# An antibody Fv against a plant complex I assembly factor

The target is NADH dehydrogenase [ubiquinone] 1 alpha subcomplex assembly factor 3 from flowering plants (Mesangiospermae), possibly just one domain of it.

Target sequence: MEFEFLGMQMNSISGGFFRFDETSFKVNGVKYEGSLLCVGNLLMSWSPRNFSQITTDSLSIFQTVRPIPELLIVGCGRYNHPLNPQVRQFIKSIGMKLEILDSRNAASTYNILNEEGRIVAAALLPYGVTS

Starting Fv: VH: EVQLQESGPSLVKPSQTLSLTCSVTGDSVSRRQWSWIRKFPGNKLEYMGYINAWGQTFYHPSLKSRISITRDTSKNQHYLQLSSVTTEDTATYYCANGGLYYWGEGTLVTVSA VL: DIVLTQSPATLSVTPGDSVSLSCRASQSVDSYLHWYQQKSHESPRLLIKYANILFSGIPSRFSGSGSGTDFTLSINSVETEDFGMYFCQQRYNGNYTFGGGTKLEIK

Computed backbone of the complex, before any changes:
């Protein structure tokens, strides 16, 4: 699974997820197309384009990141979907709690917890993703 | 309960580096995000920046060339350094948690010859 | 930078009065607007987060409203311990900025 650094240190994540359209996120005033993965102020492109493509391999970075996030927030597009039990078990085995939400609520929850200084990460599909 | 306390010199000469320590009790510096804020004479508040649990930093753009925020997890402390100070850097300096819910008592730093 | 303009600069009231403090943003900050109180010789204290959510431990006489560019902090029946400075702060779009403050003082 490949991750691409977006080449910037985020100034504050709270402003960047508050404006969405069907295919993109706005992070610190900059628009990004496609899925995003966020650990602290590190923003990366994320390869899954829909919910079914979220696999243990797509989340493998969490095996190496230190400290381990307390909570991973997954934004699954427009609608909430049950996450594959194998993926749920993978996240649990790393030691993270997991929250699965539609991408609008996921971004808002991430922004609040991150601003409170919590150790949280986000893996977000664009809001327009329906599958 | 999280408690924060700033310490450092109260007087700094122009062109020197201002260095402050924030000592944290009741939580681990390595597990949280920590912020620095200053209040100028005349009640103007300025957010300066943070360091988070991953050691990543954010700095206010106006300070980016002069500011450094670091931490020492073994001492449970984080630090502010501001280089090339002028009298305009005279302010009360506060450390706070990442959400700015809990603030230290603040320490007045005067920059004068 | 997003500029926050607070008005009035000073508000003189008698304990028991109800008051409103204004914060106006130079561009929309959605609901990412917070209110702090700072009394003499004290550190700032968070009162309201996200425009209208009362912070834990803050008396219910404090409330907040607004979204976008116009925000209000209301104090119902001011008490003697409420006198001091009030600041709004935005956390929208990357840079945190504070308003210039409103001084609430006894008439």
């Amino acid at each position: 699974m490949e991750f691409e650094f977006l080449g910037m240190q985020m100034n504050s994540i709270s402003g960047g997820f508050f404006r969405f359209d069907e295919t993109s996120f706005k992070v610190n005033g900059v628009k990004y197309e496609g899925s995003l993965l966020c650990v602290g102020n590190l923003l990366m492109s994320w390869s899954p384009r829909n919910f079914s493509q979220i696999t243990t391999d797509s989340l493998s970075i969490f095996q190496t990141v230190r400290p381990i996030p307390e909570l991973l927030i997954v934004g699954c597009g427009r609608y909430n979907h049950p996450l594959n039990p194998q993926v749920r078990q993978f996240i649990k085995s790393i030691g993270m709690k997991l929250e699965i939400l539609d991408s609008r609520n996921a971004a808002s929850t991430y922004n609040i917890l991150n601003e409170e200084g919590r150790i949280v990460a986000a893996a977000l599909l664009p809001y327009g993703v329906t599958s | 309960e999280v408690q924060l306390q700033e310490s450092g010199p109260s007087l700094v000469k122009p062109s020197q580096t201002l260095s402050l320590t924030c000592s944290v009790t009741g939580d681990s510096v390595s597990r949280r995000q920590w912020s620095w804020i200053r209040k100028f004479p005349g009640n103007k508040l300025e957010y300066m920046g943070y360091i988070n649990a991953w050691g990543q930093t954010f700095y206010h753009p106006s300070l980016k060339s002069r500011i450094s925020i670091t931490r020492d997890t073994s001492k449970n402390q984080h630090y502010l350094q501001l280089s090339s100070v002028t009298t305009e850097d005279t302010a009360t300096y506060y450390c706070a948690n990442g959400g700015l819910y809990y603030w230290g008592e603040g320490t007045l730093v005067t920059v004068s010859a | 930078d997003i500029v926050l303009t607070q008005s009035p600069a000073t508000l003189s009231v008698t304990p028991g009065d109800s008051v409103s403090l204004s914060c106006r943003a130079s561009q929309s900050v959605d609901s990412y607007l917070h209110w702090y109180q700072q009394k003499s010789h004290e550190s700032p204290r968070l009162l309201i987060k996200y425009a209208n959510i009362l912070f834990s431990g803050i008396p219910s006489r404090f409330s907040g409203s607004g979204s976008g560019t116009d925000f209000t902090l209301s104090i119902n029946s001011v008490e003697t311990e409420d006198f001091g400075m009030y600041f709004c702060q935005q956390r929208y779009n990357g840079n945190y900025t504070f308003g210039g403050g409103t001084k609430l003082e006894i008439k």

The site on the target includes a largely nonpolar patch (Val39, Val65, Pro67, Pro69, Ile119), polar loop residues such as Asn11, Asn41 and Glu70, and a helical stretch bearing Ile112, Asn114, Glu115 and Glu116. Numbering runs sequentially along each chain, not by an antibody scheme. All structures, and all verdicts on stronger, weaker or unchanged binding, are computed rather than measured.

## 1. Heavy-chain Trp54

Valine goes in place of heavy-chain Trp54, which covers the target's nonpolar patch and hydrogen-bonds to its Pro67 backbone. The predicted loss is large, and no reliable complex emerges. Valine probably covers too little surface, and its side chain cannot donate a hydrogen bond.

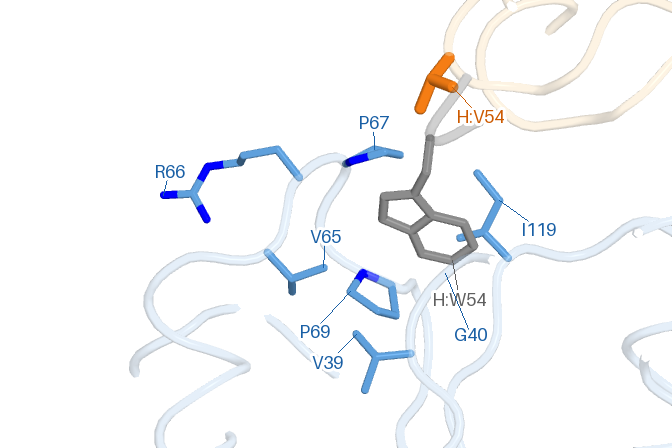
Valine (orange) in place of heavy-chain Trp54 (gray), with target residues including Val39, Pro67 and Ile119 in blue. Each close-up shows one of several predicted models, with close polar atoms joined by dashes; the text follows the consensus of the predictions, so the two can differ.

## 2. Heavy-chain Phe58 and Gly98

Histidine replaces heavy-chain Phe58, which rests against target Asn11, and glutamate replaces heavy-chain Gly98, which grazes target Glu115, Glu116 and Gly117. The variant ranks far worse, with its placement uncertain. A carboxylate beside the target's glutamates could be repelled, though the histidine may contribute too.

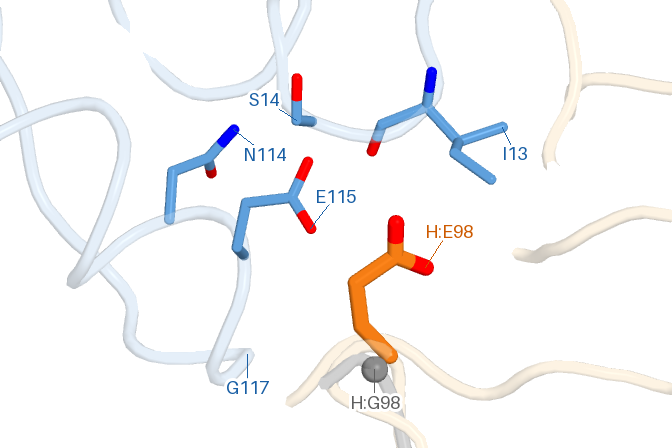
Glutamate in place of heavy-chain Gly98, with target Asn114, Glu115 and Gly117.

## 3. Heavy-chain Asn52, light-chain Tyr32 and Arg91

Lysine replaces heavy-chain Asn52, lightly touching target Gly40 and Asn41; threonine replaces light-chain Tyr32, lightly touching target Phe18 and Asn111; and isoleucine replaces light-chain Arg91, salt-bridged to target Glu115. Together they are predicted to impair binding severely, leaving no dependable model. The lost salt bridge is a plausible but unisolated cause.

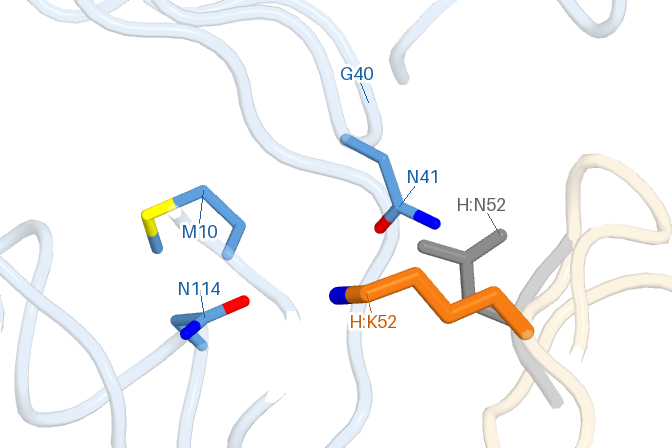
Lysine in place of heavy-chain Asn52, with target Gly40 and Asn41.

## 4. Heavy-chain Gln56

Serine goes in place of heavy-chain Gln56, which lies against target Asn41 and hydrogen-bonds to the backbone there and at Val39. This is a much poorer predicted binder, with no settled orientation. Serine is polar but probably too short to reach those backbone groups.

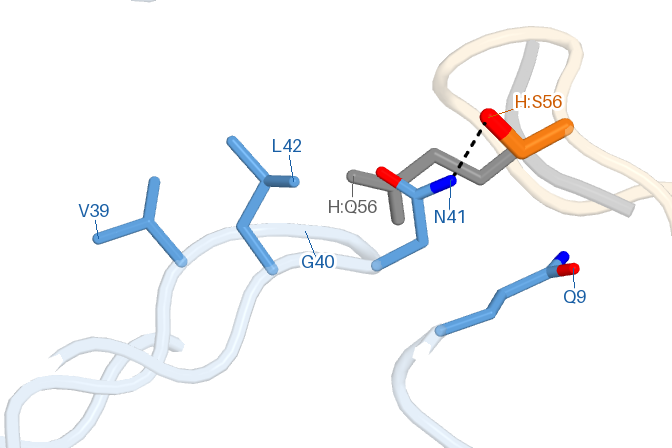
Serine in place of heavy-chain Gln56, with target Val39, Gly40 and Asn41.

## 5. Light-chain Gly94

Asparagine replaces light-chain Gly94, which skims target Asn11 and Asn28. The substitution is predicted to destabilize the complex greatly, and the Fv cannot be placed reliably. Such faint contacts explain little; the loop may need glycine's compactness or backbone freedom.

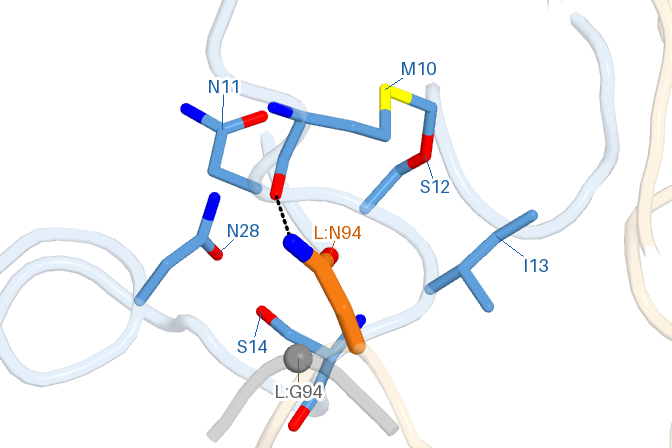
Asparagine in place of light-chain Gly94, with target Asn11 and Asn28.

## 6. Heavy-chain Tyr50

Glycine goes in place of heavy-chain Tyr50, in marginal contact with target Asn11 and Asn41. The variant ranks worse. The Fv shifts, bringing the glycine and heavy-chain Gln33 to target Ile13, while heavy-chain Gln56 and Tyr101 lose hydrogen bonds and light-chain Tyr50 leaves target Ile112. The ring may brace the binding orientation.

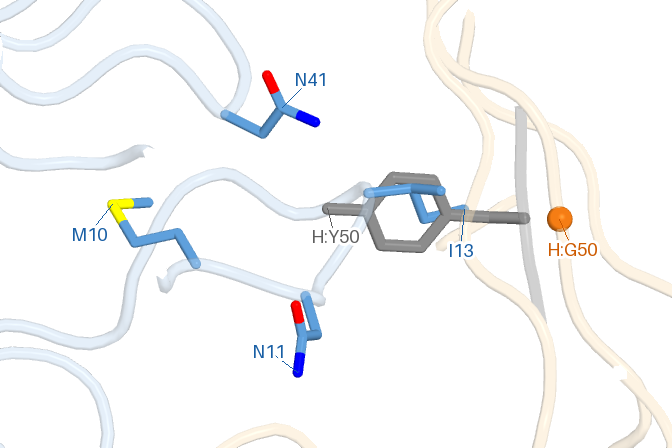
Glycine in place of heavy-chain Tyr50, with target Asn11, Ile13 and Asn41.

## 7. Heavy-chain Ala53

Isoleucine replaces heavy-chain Ala53, which nestles against target Pro67 and Ile119. A large predicted loss follows, without a credible docked structure. The surroundings are nonpolar, but there is probably no room for a branched side chain.

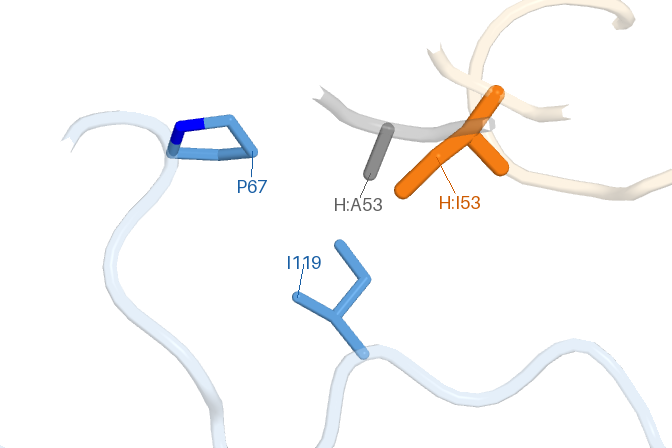
Isoleucine in place of heavy-chain Ala53, with target Pro67 and Ile119.

## 8. Light-chain Tyr32

Phenylalanine goes in place of light-chain Tyr32, which brushes target Phe18 and Asn111. This is a poorer predicted binder. The new ring meets target Phe17, while heavy-chain Gln56 loses its hydrogen bond to the target's Val39 backbone. The local contacts do not explain that distant change.

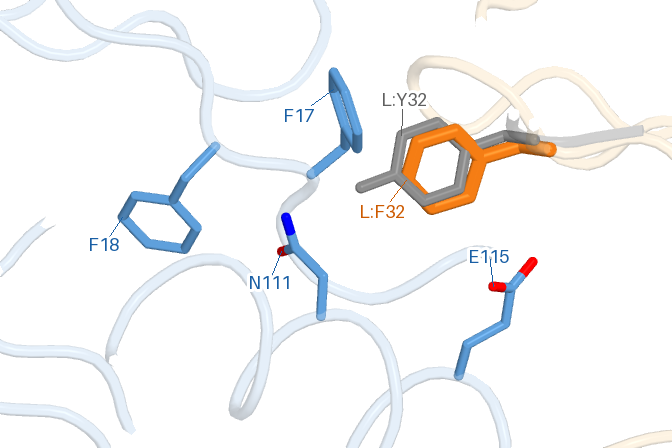
Phenylalanine in place of light-chain Tyr32, with target Phe17, Phe18 and Asn111.

## 9. Light-chain Tyr50

Histidine replaces light-chain Tyr50, which leans on target Ile112 and hydrogen-bonds to Glu115. The substitution is predicted to improve binding and enters the current lead. Histidine hydrogen-bonds to both target Glu115 and Glu116, and light-chain Tyr92 and Asn93 gain contact with target Phe18. The compact, polar ring probably suits the paired carboxylates better.

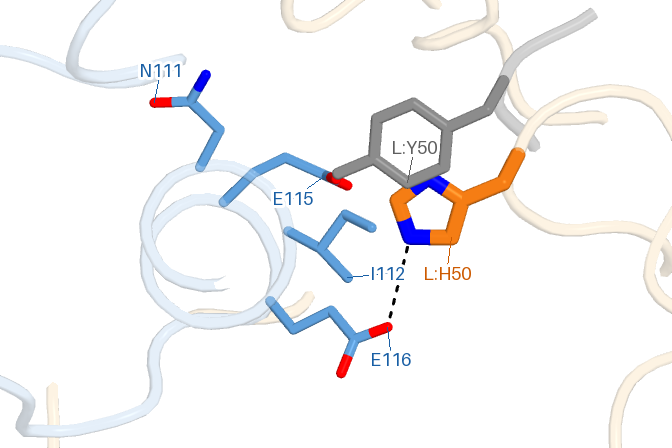
Histidine in place of light-chain Tyr50, with target Ile112, Glu115 and Glu116.

## 10. Heavy-chain Tyr59 and light-chain His34

Phenylalanine replaces heavy-chain Tyr59, which has no lasting target contact, and glutamine replaces light-chain His34, hydrogen-bonded to target Glu115. The pair ranks far worse than the current lead, and the binding mode is unresolved. Disturbing that hydrogen bond seems the likelier cause, though neither substitution is tested alone.

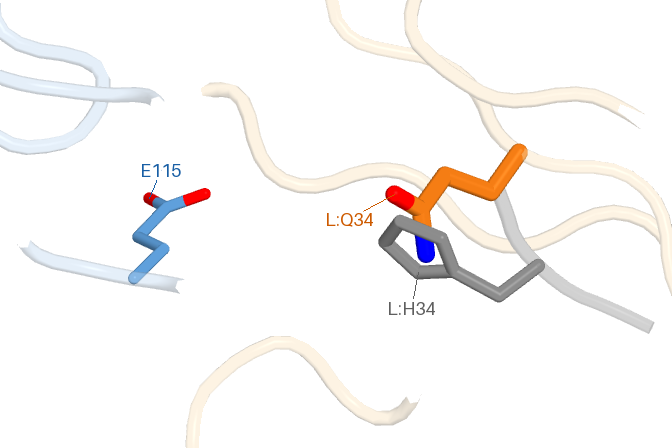
Glutamine in place of light-chain His34, with target Glu115.

## 11. Heavy-chain Gln33 and Tyr101, light-chain Asp30

Arginine replaces heavy-chain Gln33, which sits against target Gly117; phenylalanine replaces heavy-chain Tyr101, which contacts and hydrogen-bonds to target Glu116; and threonine replaces light-chain Asp30, which has no persistent contact. The result is a predicted gain, and all three carry forward. Arginine hydrogen-bonds to the target's Asn114 backbone, phenylalanine stays against Glu116 without a hydrogen bond, and threonine remains unengaged. Added positive charge may suit this acidic region, but the credit cannot be divided.

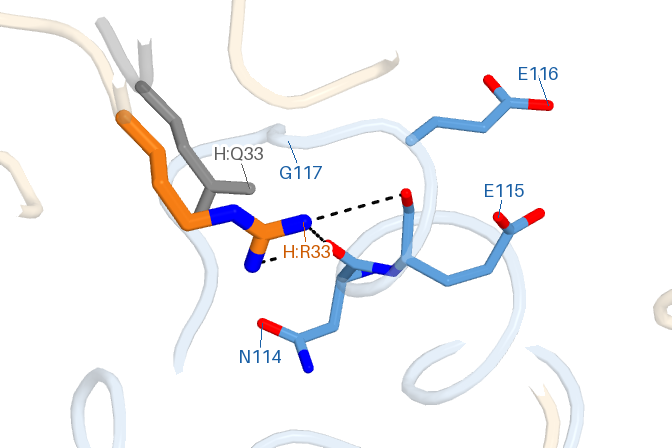
Arginine in place of heavy-chain Gln33, with target Asn114, Glu115, Glu116 and Gly117.

## 12. Heavy-chain Arg33

Phenylalanine goes in place of heavy-chain Arg33, the partner of the target's Asn114 backbone. This is predicted to impair binding sharply, and no trustworthy complex forms in the model. A rigid, nonpolar ring probably fits poorly where flexible, polar glutamine and arginine are accommodated.

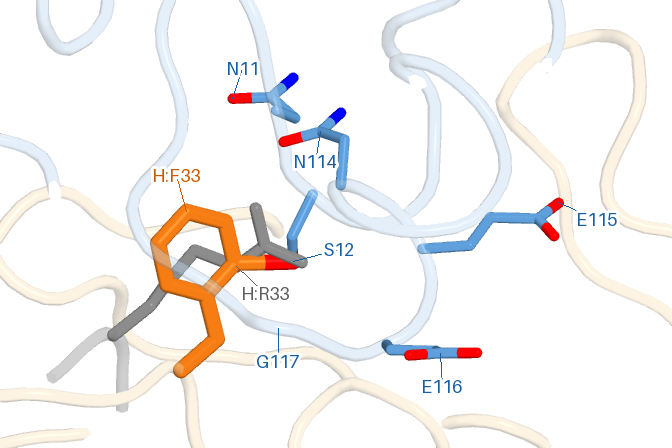
Phenylalanine in place of heavy-chain Arg33, with target Asn114, Glu115 and Glu116.

## 13. Heavy-chain Arg33 and Phe58, light-chain Tyr92

Methionine replaces heavy-chain Arg33, bonded to target Asn114; leucine replaces heavy-chain Phe58, now skimming target Asn41; and phenylalanine replaces light-chain Tyr92, skimming target Ser12 and Ser14. The variant ranks far worse and lacks a well-defined placement. Methionine cannot donate arginine's hydrogen bond, which may matter, although the other substitutions confound the comparison.

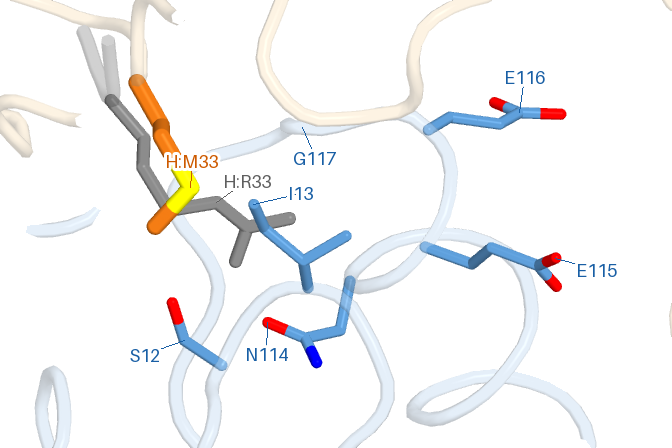
Methionine in place of heavy-chain Arg33, with target Asn114, Glu115 and Glu116.

## 14. Heavy-chain Tyr50 and light-chain Arg91

Proline replaces heavy-chain Tyr50, which grazes target Met10 and Asn41, and lysine replaces light-chain Arg91, which binds target Glu115 through a salt bridge and a backbone hydrogen bond. The predicted loss is large. Lysine keeps the salt bridge but not the backbone bond, and proline meets target Ile13. The Fv shifts, gaining some hydrogen bonds but losing others to target Glu116, and heavy-chain Ala53 leaves target Pro67. The earlier shift with glycine casts suspicion on the tyrosine's removal without clearing the lysine.

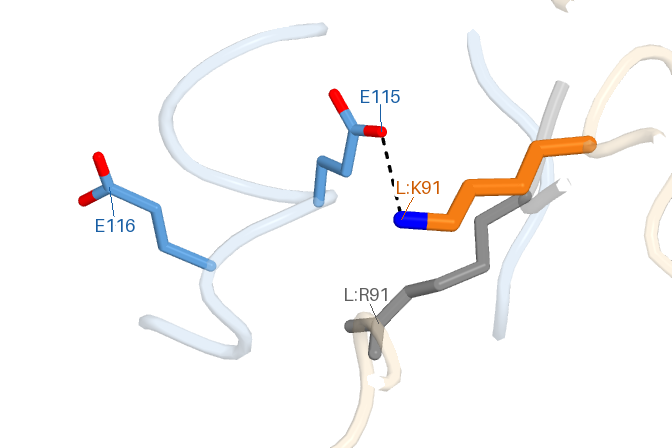
Lysine in place of light-chain Arg91, with target Glu115 and Glu116.

## 15. Heavy-chain Arg33 and light-chain Asn93

Lysine replaces heavy-chain Arg33, bonded to the target's Asn114 backbone, and aspartate replaces light-chain Asn93, in slight contact with target Asn28 and Gly29. Predicted binding is essentially unchanged, so the current lead stands. Lysine preserves the hydrogen bond, while aspartate brushes target Ile13 and Ser14. Either long, basic side chain apparently serves at heavy-chain position 33.

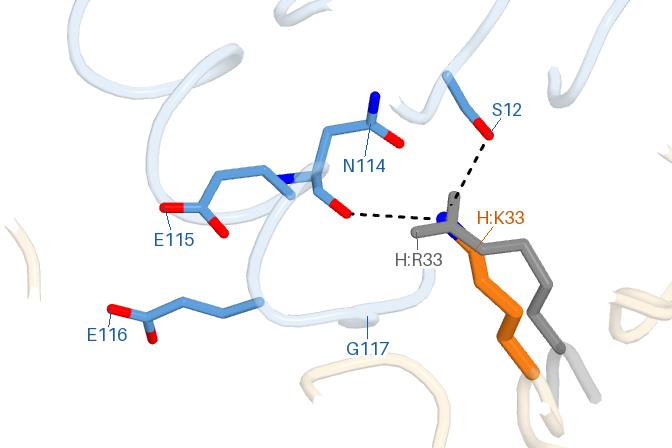
Lysine in place of heavy-chain Arg33, with target Asn114, Glu115 and Glu116.

## 16. Light-chain Val29 and Tyr32

Glycine replaces light-chain Val29, which makes no regular target contact, and lysine replaces light-chain Tyr32, now grazing target Ser108, Asn111 and Ile112. The pair is predicted to stabilize the complex, and both join the current lead. Neither new residue holds a steady contact. Heavy-chain Arg33 adds a hydrogen bond to target Asn114, while heavy-chain Gly99 and light-chain His50 and Arg91 lose hydrogen bonds to the target's glutamates. These contacts do not readily explain the gain; loop adjustment or added positive charge might.

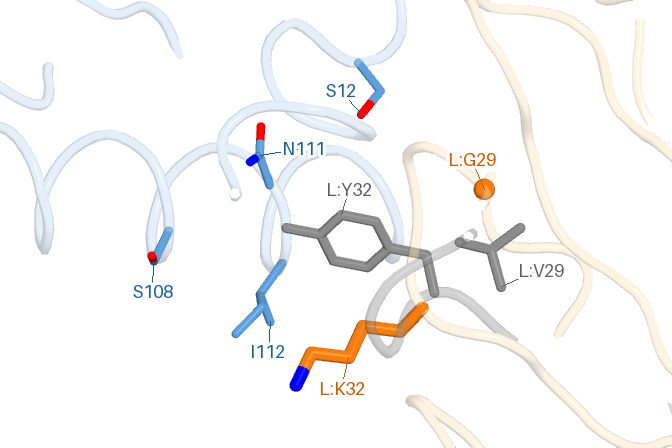
Lysine in place of light-chain Tyr32 and glycine in place of light-chain Val29, with target Ser108, Asn111 and Ile112.

## 17. Heavy-chain Tyr50

Isoleucine goes in place of heavy-chain Tyr50, which now lies against target Asn11 and Asn41 and hydrogen-bonds to both. This is a far poorer predicted binder, with no convincing bound arrangement. Like glycine and proline, isoleucine lacks the ring and hydroxyl that probably steady this part of the interface.

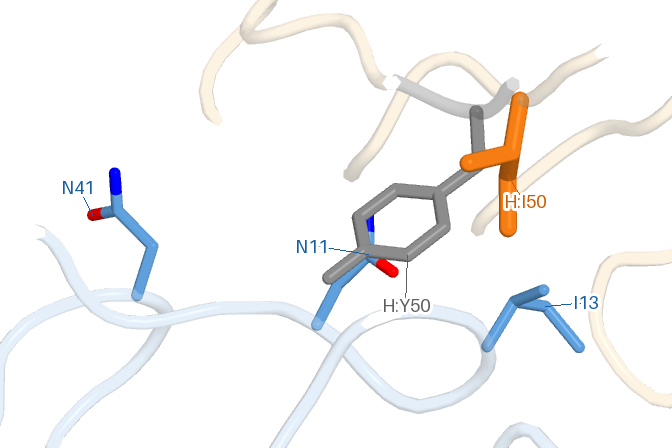
Isoleucine in place of heavy-chain Tyr50, with target Asn11, Ile13 and Asn41.

## The final design and what the target favors

Variant 16 is the best overall, ranking far better than the start with a confidently predicted interface. It carries heavy-chain Arg33 and Phe101, and light-chain Gly29, Thr30, Lys32 and His50.

Final Fv: VH: EVQLQESGPSLVKPSQTLSLTCSVTGDSVSRRRWSWIRKFPGNKLEYMGYINAWGQTFYHPSLKSRISITRDTSKNQHYLQLSSVTTEDTATYYCANGGLFYWGEGTLVTVSA VL: DIVLTQSPATLSVTPGDSVSLSCRASQSGTSKLHWYQQKSHESPRLLIKHANILFSGIPSRFSGSGSGTDFTLSINSVETEDFGMYFCQQRYNGNYTFGGGTKLEIK

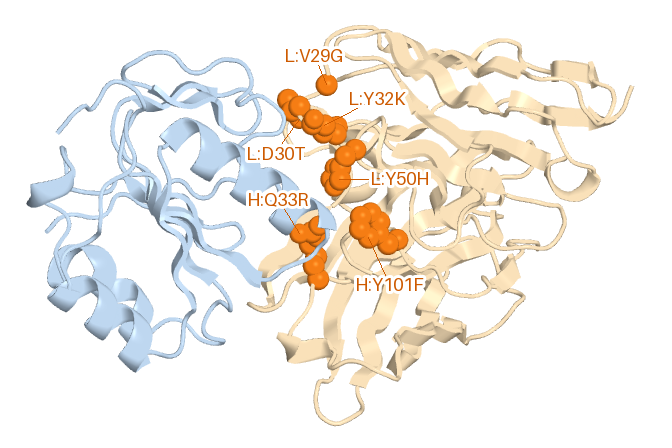
The final complex, with the target pale blue, the binder pale orange and side chains that differ from the start as orange spheres.

At the target's nonpolar patch, the predictions favor a broad, hydrogen-bonding aromatic, heavy-chain Trp54, beside a small Ala53. Around target Asn11 and Asn41, they favor polar groups with reach: heavy-chain Tyr50 and Gln56.

The target's acidic helix is predicted to prefer basic residues and hydrogen-bond donors. Light-chain Arg91 and His34 engage target Glu115, light-chain Lys49 and His50 engage target Glu116, and heavy-chain Arg33, or apparently lysine, reaches target Asn114. Heavy-chain Arg32 adds a salt bridge to target Glu70, though neither it nor light-chain Lys49 is varied.

The predictions argue against shrinking heavy-chain Tyr50, Trp54 or Gln56, enlarging heavy-chain Ala53 or light-chain Gly94, and making heavy-chain position 33 nonpolar. More tentatively, since the evidence comes from combined substitutions, they disfavor placing acid beside the target's glutamates or replacing the partners of Glu115 at light-chain positions 34 and 91.